# Covering a helix and a strand on a YqaH family protein

The surface to be covered belongs to a YqaH family protein from Bacillus. One part is helical, running from Thr60 to Arg78, with oily Leu68, Ile71 and Met75 set among charged residues such as Arg61, Lys65 and Glu74. The other is a strand, Leu82 to Lys90, joined to the helix by a short loop containing Ile80.

Target sequence: MNQSVLNKICVIREDIPRVVILMKNIEFFMENLQKFYELGKFEEVTILAANIKTYSEELTRLNNKGRLYEIAKEMQSRDIKLSVVKRMIKERDN

The binder is a 74-residue minibinder. Its first strand pairs with the target strand through backbone hydrogen bonds, its first helix sits near Ile80, and its second helix lies along the target helix.

Starting binder sequence: MEEEEVELIIEKKKSNKLAKKLMKRLKKKVSKNKPPEVDEDGENLTIRFDVDVLSKLLEKIWKEVKKEEEEEEE

Predicted starting complex, target first:
């Protein structure tokens, strides 16, 4: 797992375990993507790229959430009375 | 993948100058985007947005509000 990437993103403490899992999976997929590409197994490369895309999109959402909370905290430190509340509009499996 | 929305709730009573500037700009910028859920009453301004959209919007507006305050304190 690459610690330097963790230092470059903003993630709330609650989400850190999920971020670690996502990063570990992306690293695994990237390593295997290179191997399958060298073997000419392009169908497998396509599958791995789709997985990387999906996990990267979730990382982006978690990073944006972390940035939002950090900005809100700065506003609160300047005596702005605000709160951020999560809404789960369509909660389903996974 | 389900989308995560957030509510940003800003209290209107006893709001300071920064909060008033923030609320003014938020209402203006929100009316220019796709129609979000915006509720306003005598107590609160509530904005419901996708977390990705709101984080970028708020970052931009906060930078503008801070800059405006610096100019007024001189």
């Amino acid at each position: 797992m690459n610690q330097s990437v963790l230092n470059k993103i903003c993630v709330i403490r609650e989400d850190i375990p999920r971020v670690v899992i996502l990063m570990k999976n992306i690293e695994f997929f990237m390593e295997n993507l290179q191997k399958f590409y060298e073997l000419g197994k392009f169908e497998e490369v396509t599958i791995l790229a789709a997985n990387i895309k999906t996990y990267s999109e979730e990382l982006t959402r978690l990073n944006n959430k972390g940035r939002l909370y950090e900005i809100a905290k700065e506003m609160q430190s300047r005596d702005i009375k605000l709160s951020v509340v999560k809404r789960m509009i369509k909660e389903r499996d996974n | 993948m389900e989308e995560e929305e957030v509510e940003l709730i800003i209290e209107k009573k006893k709001s300071n100058k920064l909060a008033k500037k923030l609320m003014k700009r938020l209402k203006k910028k929100v009316s220019k985007n796709k129609p979000p859920e915006v509720d306003e009453d005598g107590e609160n301004l509530t904005i419901r947005f996708d977390v990705d959209v709101l984080s970028k919007l708020l970052e931009k507006i906060w930078k503008e509000v801070k800059k405006e305050e610096e100019e007024e304190e001189e």

Structures and binding outcomes here are all computed; nothing has been measured. Each design is compared with the running best, which at first is the starting binder.

## Leucine for Ile9, tyrosine for Leu18, valine for Asp52

What happens with leucine in place of Ile9 on the binder's first strand, tyrosine in place of Leu18 on its first helix, and valine in place of Asp52 on its second?

Prediction: the trio is computed to be neutral, and the running best stays. Leu9 keeps the backbone hydrogen bond with target Ser83. Tyr18 still covers Arg78 and Ile80 and adds a hydrogen bond to Arg78, while Val52 loses the one Asp52 made to Asn64. Gain and loss may offset each other.

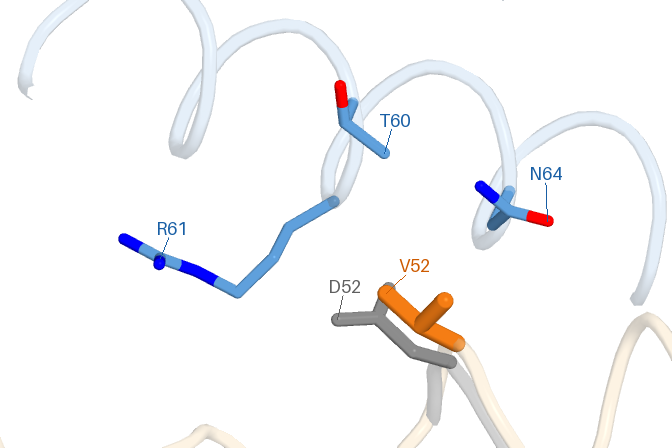
Valine in place of Asp52 near target residues Thr60, Arg61 and Asn64, with the old side chain gray, the new one orange and the target blue. Only one of the repeated predictions is pictured each time, with dashes for its possible hydrogen bonds; the text follows the consensus of the predictions, so the two can differ.

## Serine for Ile9, isoleucine for Asn16

Can the binder take serine in place of Ile9 on the strand together with isoleucine in place of Asn16 in the loop after it?

Prediction: this design is computed to be strongly unfavorable, so the running best is kept. Ile9 had paired with target Ser83 through its backbone, and the Asn16 side chain had bonded to the backbone of Arg78 and Asp79. The new model gives no reliable placement. Isoleucine cannot replace asparagine's polar bonds, a likely part of the trouble, though the two substitutions are not separated.

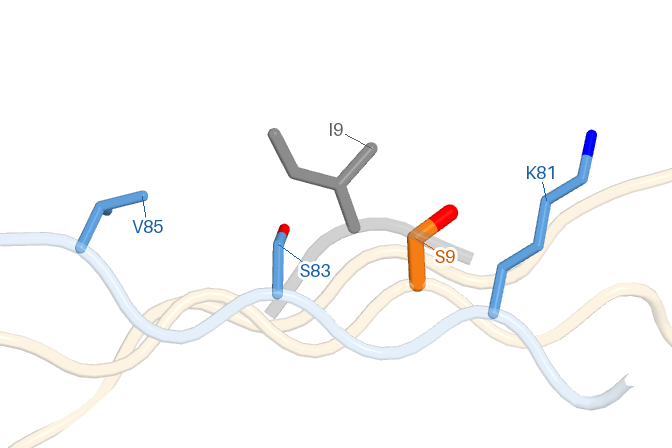
Serine in place of Ile9 near target residues Lys81, Ser83 and Val85.

## Histidine for Glu7, phenylalanine for Trp62

What if histidine takes the place of Glu7 on the first strand, and phenylalanine the place of Trp62 on the second helix?

Prediction: the pair is computed to be strongly unfavorable and is not carried forward. His7 keeps the backbone bond with target Val85 but loses the salt bridge with Arg87. Phe62 still covers Ile71, Glu74, Met75 and Arg78, yet gives up Ile80 and the hydrogen bond to Glu74. Losing a negative charge beside an arginine probably hurts, but the shares cannot be told apart.

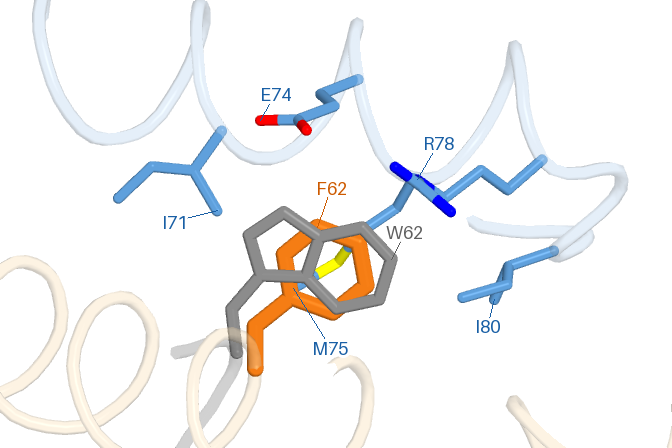
Phenylalanine in place of Trp62 near target residues Ile71, Glu74, Met75, Arg78 and Ile80.

## Asparagine for Glu2

Does the charge at the start of the first strand matter, if asparagine stands in place of Glu2?

Prediction: asparagine is computed to be neutral here, and the running best does not change. Glu2 only grazed target Arg61, Met88 and Lys90, and Asn2 grazes Arg61 alone. With so little contact to begin with, there was probably little to lose.

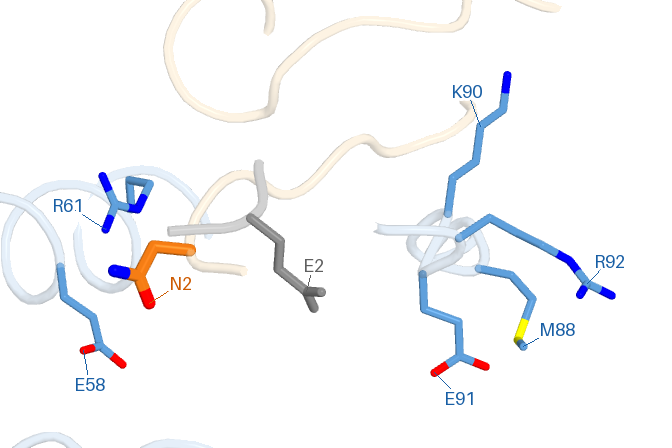
Asparagine in place of Glu2 near target residues Arg61, Met88, Lys90 and Glu91.

## Arginine for Glu2, glutamine for Ile10

And if arginine goes in place of Glu2, with glutamine in place of Ile10 farther along the same strand?

Prediction: together they are computed to be strongly unfavorable, leaving the running best in place. Both original residues made only slight contacts, Ile10 with target Lys81 and Leu82, and the new complex has no dependable pose. Arginine brings positive charge towards a basic surface, a plausible problem, but glutamine may share the blame.

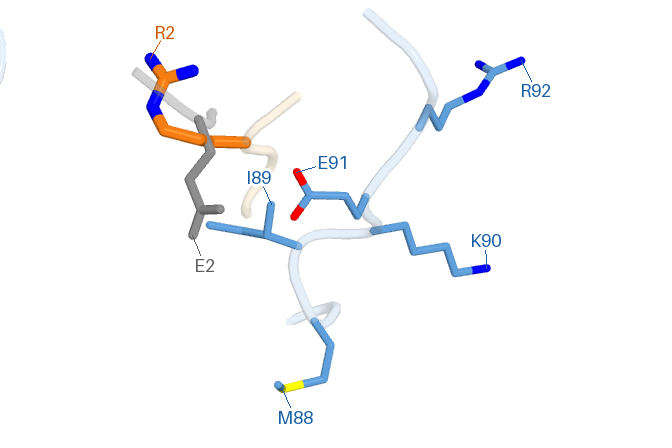
Arginine in place of Glu2 near target residues Met88, Ile89, Lys90 and Glu91.

## Glutamate for Val6 and Ser55, alanine for Trp62

Could the interface absorb glutamate in place of Val6 on the strand, glutamate in place of Ser55 on the second helix, and alanine in place of Trp62?

Prediction: the combination is computed to be strongly unfavorable, and it is set aside. Val6 had rested against target Leu68 and Val84, Ser55 against Asn64, and Trp62 across a broad patch from Ile71 to Ile80. No trustworthy pose remains. Charge at an oily contact and the loss of a large ring are both likely costs, with no way to rank them.

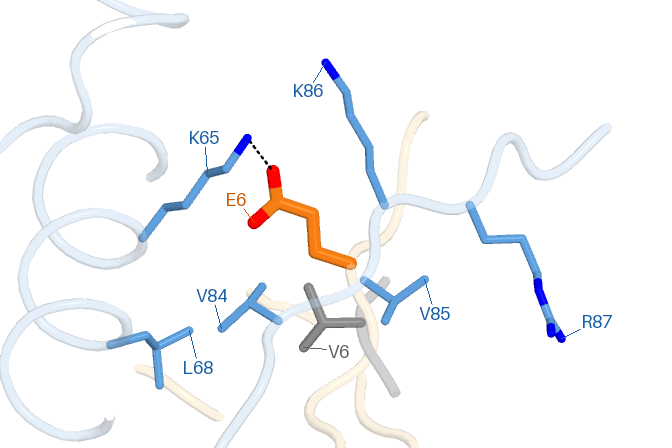
Glutamate in place of Val6 near target residues Lys65, Leu68, Val84 and Lys86.

## Valine for Ala19, leucine for Arg48

Suppose valine replaces Ala19 on the first helix, and leucine replaces Arg48, a strand residue close to the target's like-charged Arg87. Does removing that clash of charges help?

Prediction: the design is computed to be unfavorable, and the running best stands. Val19 still touches target Ile80, and Leu48 still lies against Arg87 without the repulsion. The contacts do not explain the drop.

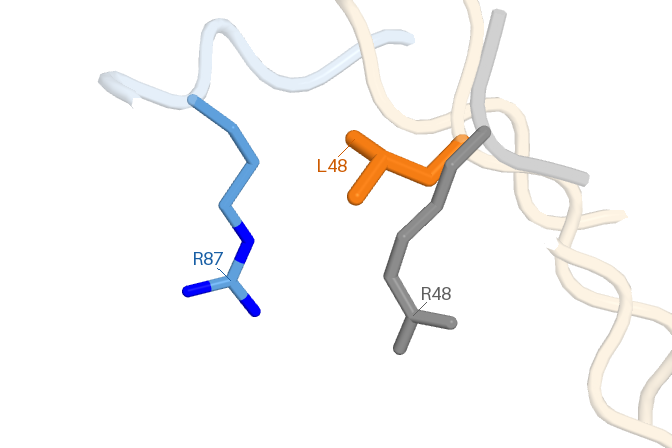
Leucine in place of Arg48 near target residue Arg87.

## Tyrosine for Trp62

Now a single substitution: is tyrosine in place of Trp62 on the second helix an adequate aromatic stand-in?

Prediction: on its own, tyrosine is computed to be unfavorable, so tryptophan stays in the running best. Tyr62 keeps target Ile71, Glu74 and Met75 but loses Arg78, Ile80 and the hydrogen bond to Glu74. The smaller ring probably covers too little.

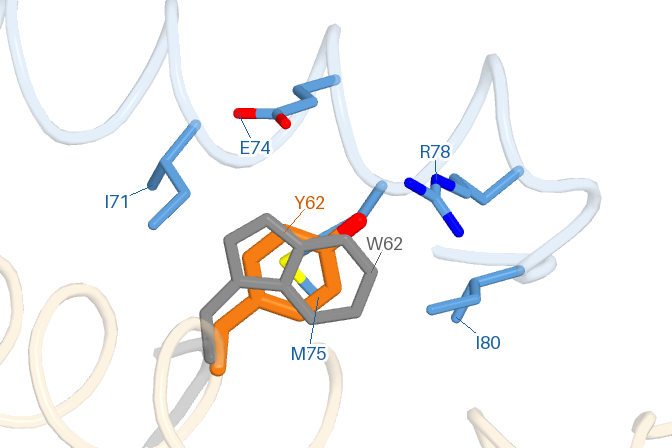
Tyrosine in place of Trp62 near target residues Ile71, Glu74, Met75, Arg78 and Ile80.

## Tryptophan for Asn16, phenylalanine for Leu18, valine for Leu22

What of tryptophan in place of Asn16 in the loop, with phenylalanine in place of Leu18 and valine in place of Leu22 on the first helix?

Prediction: this set is computed to be strongly unfavorable, and nothing is carried forward. Asn16 had bonded to the target backbone at Arg78 and Asp79, while Leu18 and Leu22 had covered Ile80. The new pose is unreliable. Tryptophan's bulk in place of a small polar residue may contribute, but no substitution is isolated.

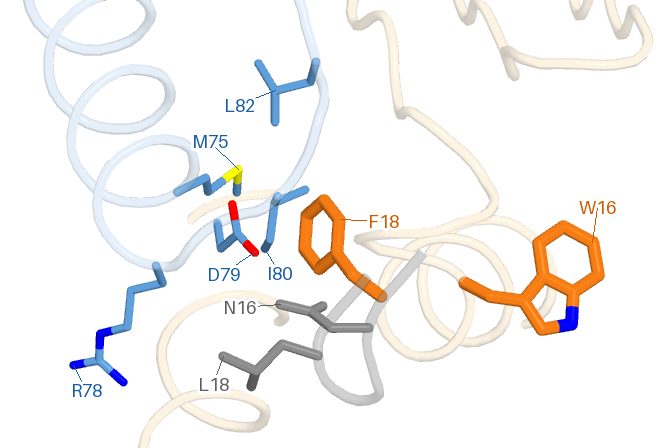
Phenylalanine in place of Leu18 and tryptophan in place of Asn16, laid onto the earlier design's pose near target residues Met75, Arg78, Asp79, Ile80 and Leu82.

## Serine for Met1

Can the very first residue matter, if serine sits in place of Met1 in the loose end before the strand?

Prediction: serine is computed to be favorable, and this design becomes the running best. Neither residue holds a steady contact with the target, so the contacts leave the gain unexplained.

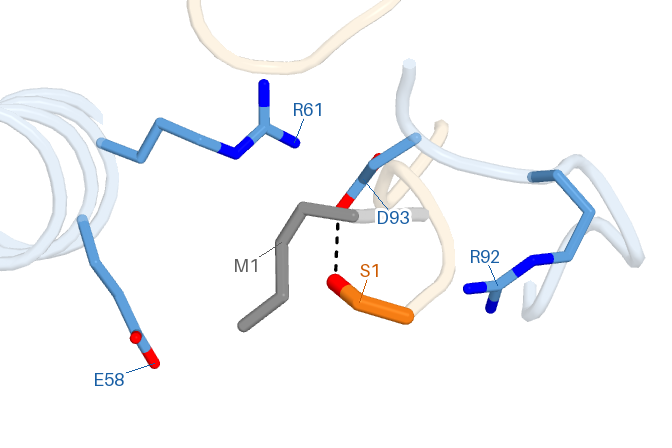
Serine in place of Met1 near target residues Glu58, Arg61, Arg92 and Asp93.

## Aspartate for Ser1

Would a negative charge do more at that end, with aspartate in place of Ser1?

Prediction: aspartate is computed to be neutral against the new running best, which keeps Ser1. Again no steady target contact appears with either residue, in keeping with the lack of change.

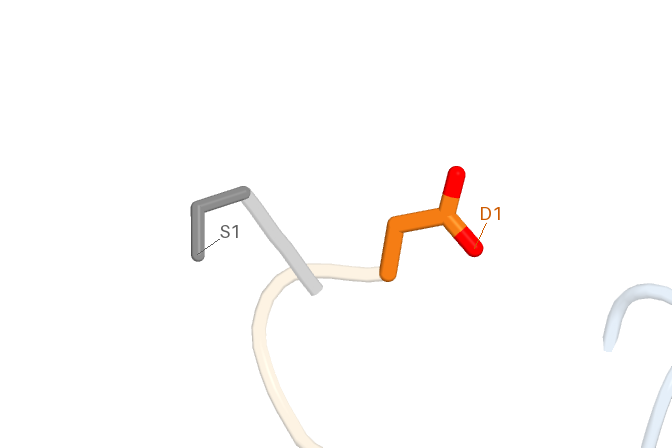
Aspartate in place of Ser1, with the old binder laid onto the new pose and no target residue close enough to be drawn.

## Glutamate for Asp50

Is a longer acid as good as a shorter one, with glutamate in place of Asp50 in the loop before the second helix?

Prediction: the swap is computed to be neutral, and the running best is unchanged. Asp50 had a salt bridge with target Arg61 that Glu50 does not keep, and neighboring Asp52 loses its own to the same arginine. These charge pairs perhaps add little at the edge of the interface.

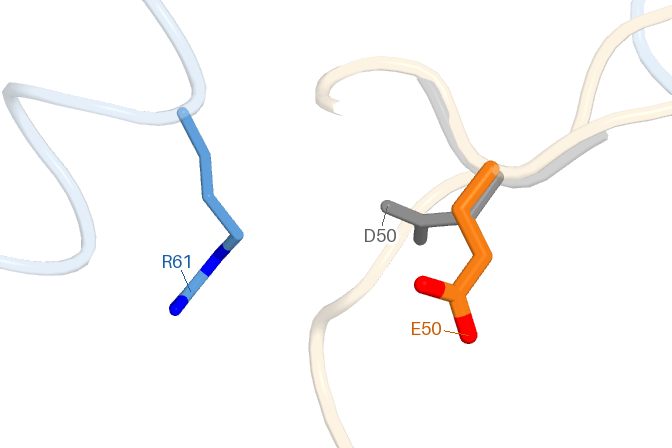
Glutamate in place of Asp50 near target residue Arg61.

## Glutamine for Glu2, valine for Leu54

What follows from glutamine in place of Glu2 on the strand and valine in place of Leu54 on the second helix?

Prediction: the pair is computed to be strongly unfavorable and is dropped. Gln2 leaves target Ile89 for a faint touch on Arg61, and Val54 just grazes Leu68, which Leu54 had covered. Binder Glu4 also loses its salt bridge with Lys65. Valine's smaller size may open a gap, but the two substitutions remain entangled.

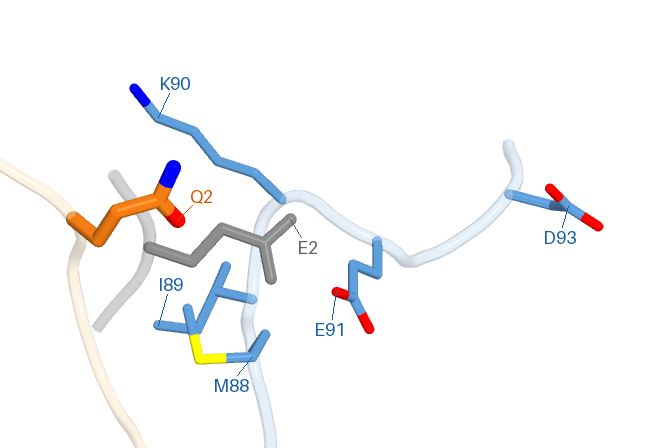
Glutamine in place of Glu2 near target residues Met88, Ile89, Lys90 and Glu91.

## Glutamine for Leu8

Will the middle of the first strand accept a polar side chain, glutamine in place of Leu8?

Prediction: this lone substitution is computed to be strongly unfavorable, and Leu8 remains in the running best. Leu8 had rested against target Leu82, and the glutamine version yields no dependable pose. A polar group probably suits that oily contact badly.

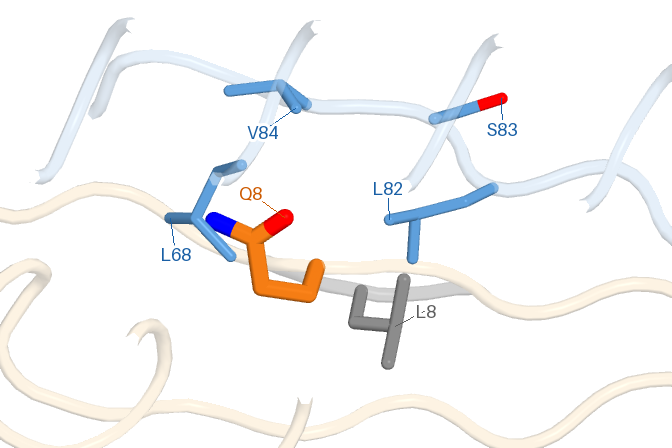
Glutamine in place of Leu8 near target residues Leu68, Leu82, Ser83 and Val84.

## Isoleucine for Glu5, methionine for Val6, aspartate for Lys14

How do isoleucine in place of Glu5 and methionine in place of Val6, both on the strand, fare alongside aspartate in place of Lys14 in the following loop?

Prediction: the trio is computed to be favorable and becomes the running best. Ile5 gives up a salt bridge with target Arg87 but keeps its backbone bond there and its contact with Ile89. Met6 stays on Leu68, trading Val84 for Tyr69 and Lys86. Asp14 gains a hydrogen bond to the backbone of Lys81, where Lys14 had no steady contact. Swapping positive for negative charge near a lysine may help, though credit cannot be divided.

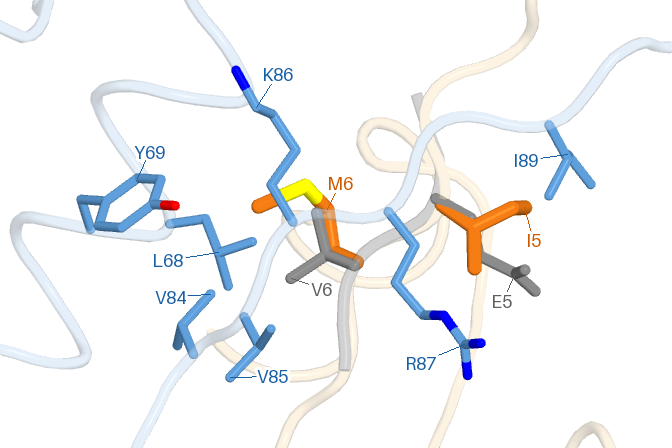
Methionine in place of Val6 and isoleucine in place of Glu5 near target residues Leu68, Tyr69, Val84, Lys86, Arg87 and Ile89.

## Asparagine for Asp52, tyrosine for Ser55

Finally, what do asparagine in place of Asp52 and tyrosine in place of Ser55 do on the second helix?

Prediction: the two are computed to be favorable together, and they enter the running best. Asn52 keeps the hydrogen bond to target Asn64 but no longer rests against Arg61. Tyr55 loses Ser55's bond to the backbone of Asn64, yet now covers Arg67, Leu68 and Ile71 as well as Asn64. The larger aromatic surface is a likely reason, though asparagine's part is untested alone.

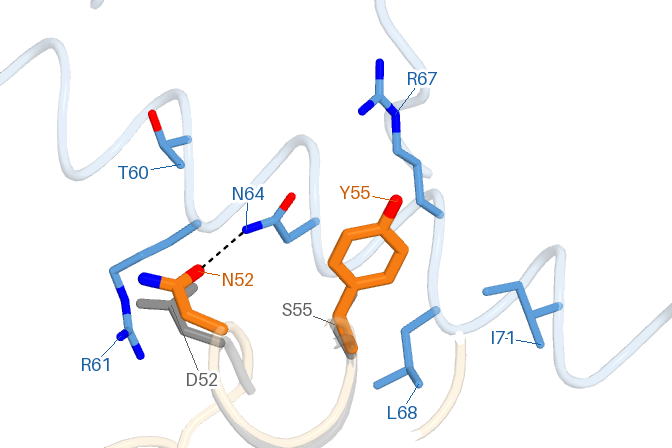
Tyrosine in place of Ser55 and asparagine in place of Asp52 near target residues Arg61, Asn64, Arg67, Leu68 and Ile71.

## The overall best design

This last design is the overall best, computed to be strongly favorable against the starting binder. It carries Ser1, Ile5, Met6, Asp14, Asn52 and Tyr55.

Final binder sequence: SEEEIMELIIEKKDSNKLAKKLMKRLKKKVSKNKPPEVDEDGENLTIRFDVNVLYKLLEKIWKEVKKEEEEEEE

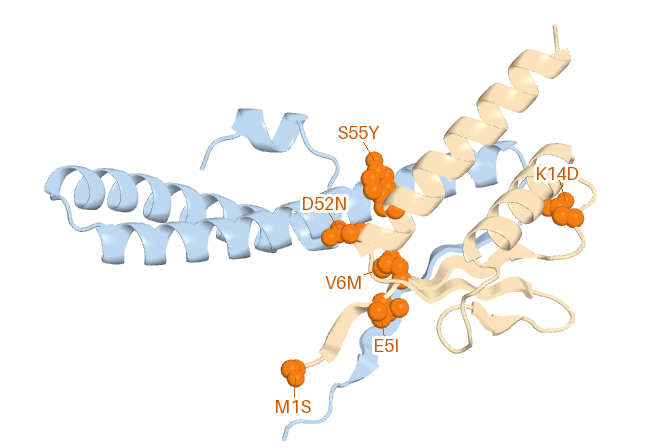
The whole final complex, target pale blue and binder pale orange, with the side chains that differ from the start shown as orange spheres.

## What this target wants from a binder

The predictions favor a first strand that pairs along target residues 81 to 89 and keeps an oily side chain at position 8, where glutamine alone is strongly unfavorable. Position 6 appears to want an oily residue too: methionine sits in a favorable set, glutamate in a failed one. Isoleucine is acceptable at position 5, and leucine at 9.

On the second helix, position 62 wants tryptophan. Tyrosine alone is unfavorable, and phenylalanine and alanine appear only in failed combinations. Leucine at 54 and a broad aromatic at 55 look useful over Leu68, less certainly because both were tested in company.

Around the edges, keep Asn16 and its bonds to the target backbone, since both sets replacing it fail, and consider an acid at 14 near Lys81. Acids generally suit this basic surface, but not every charge pair matters: glutamate at 50 loses one without predicted cost. Avoid polar or charged side chains over the oily patches, and be wary of adding positive charge at position 2, where the evidence is suggestive rather than isolated.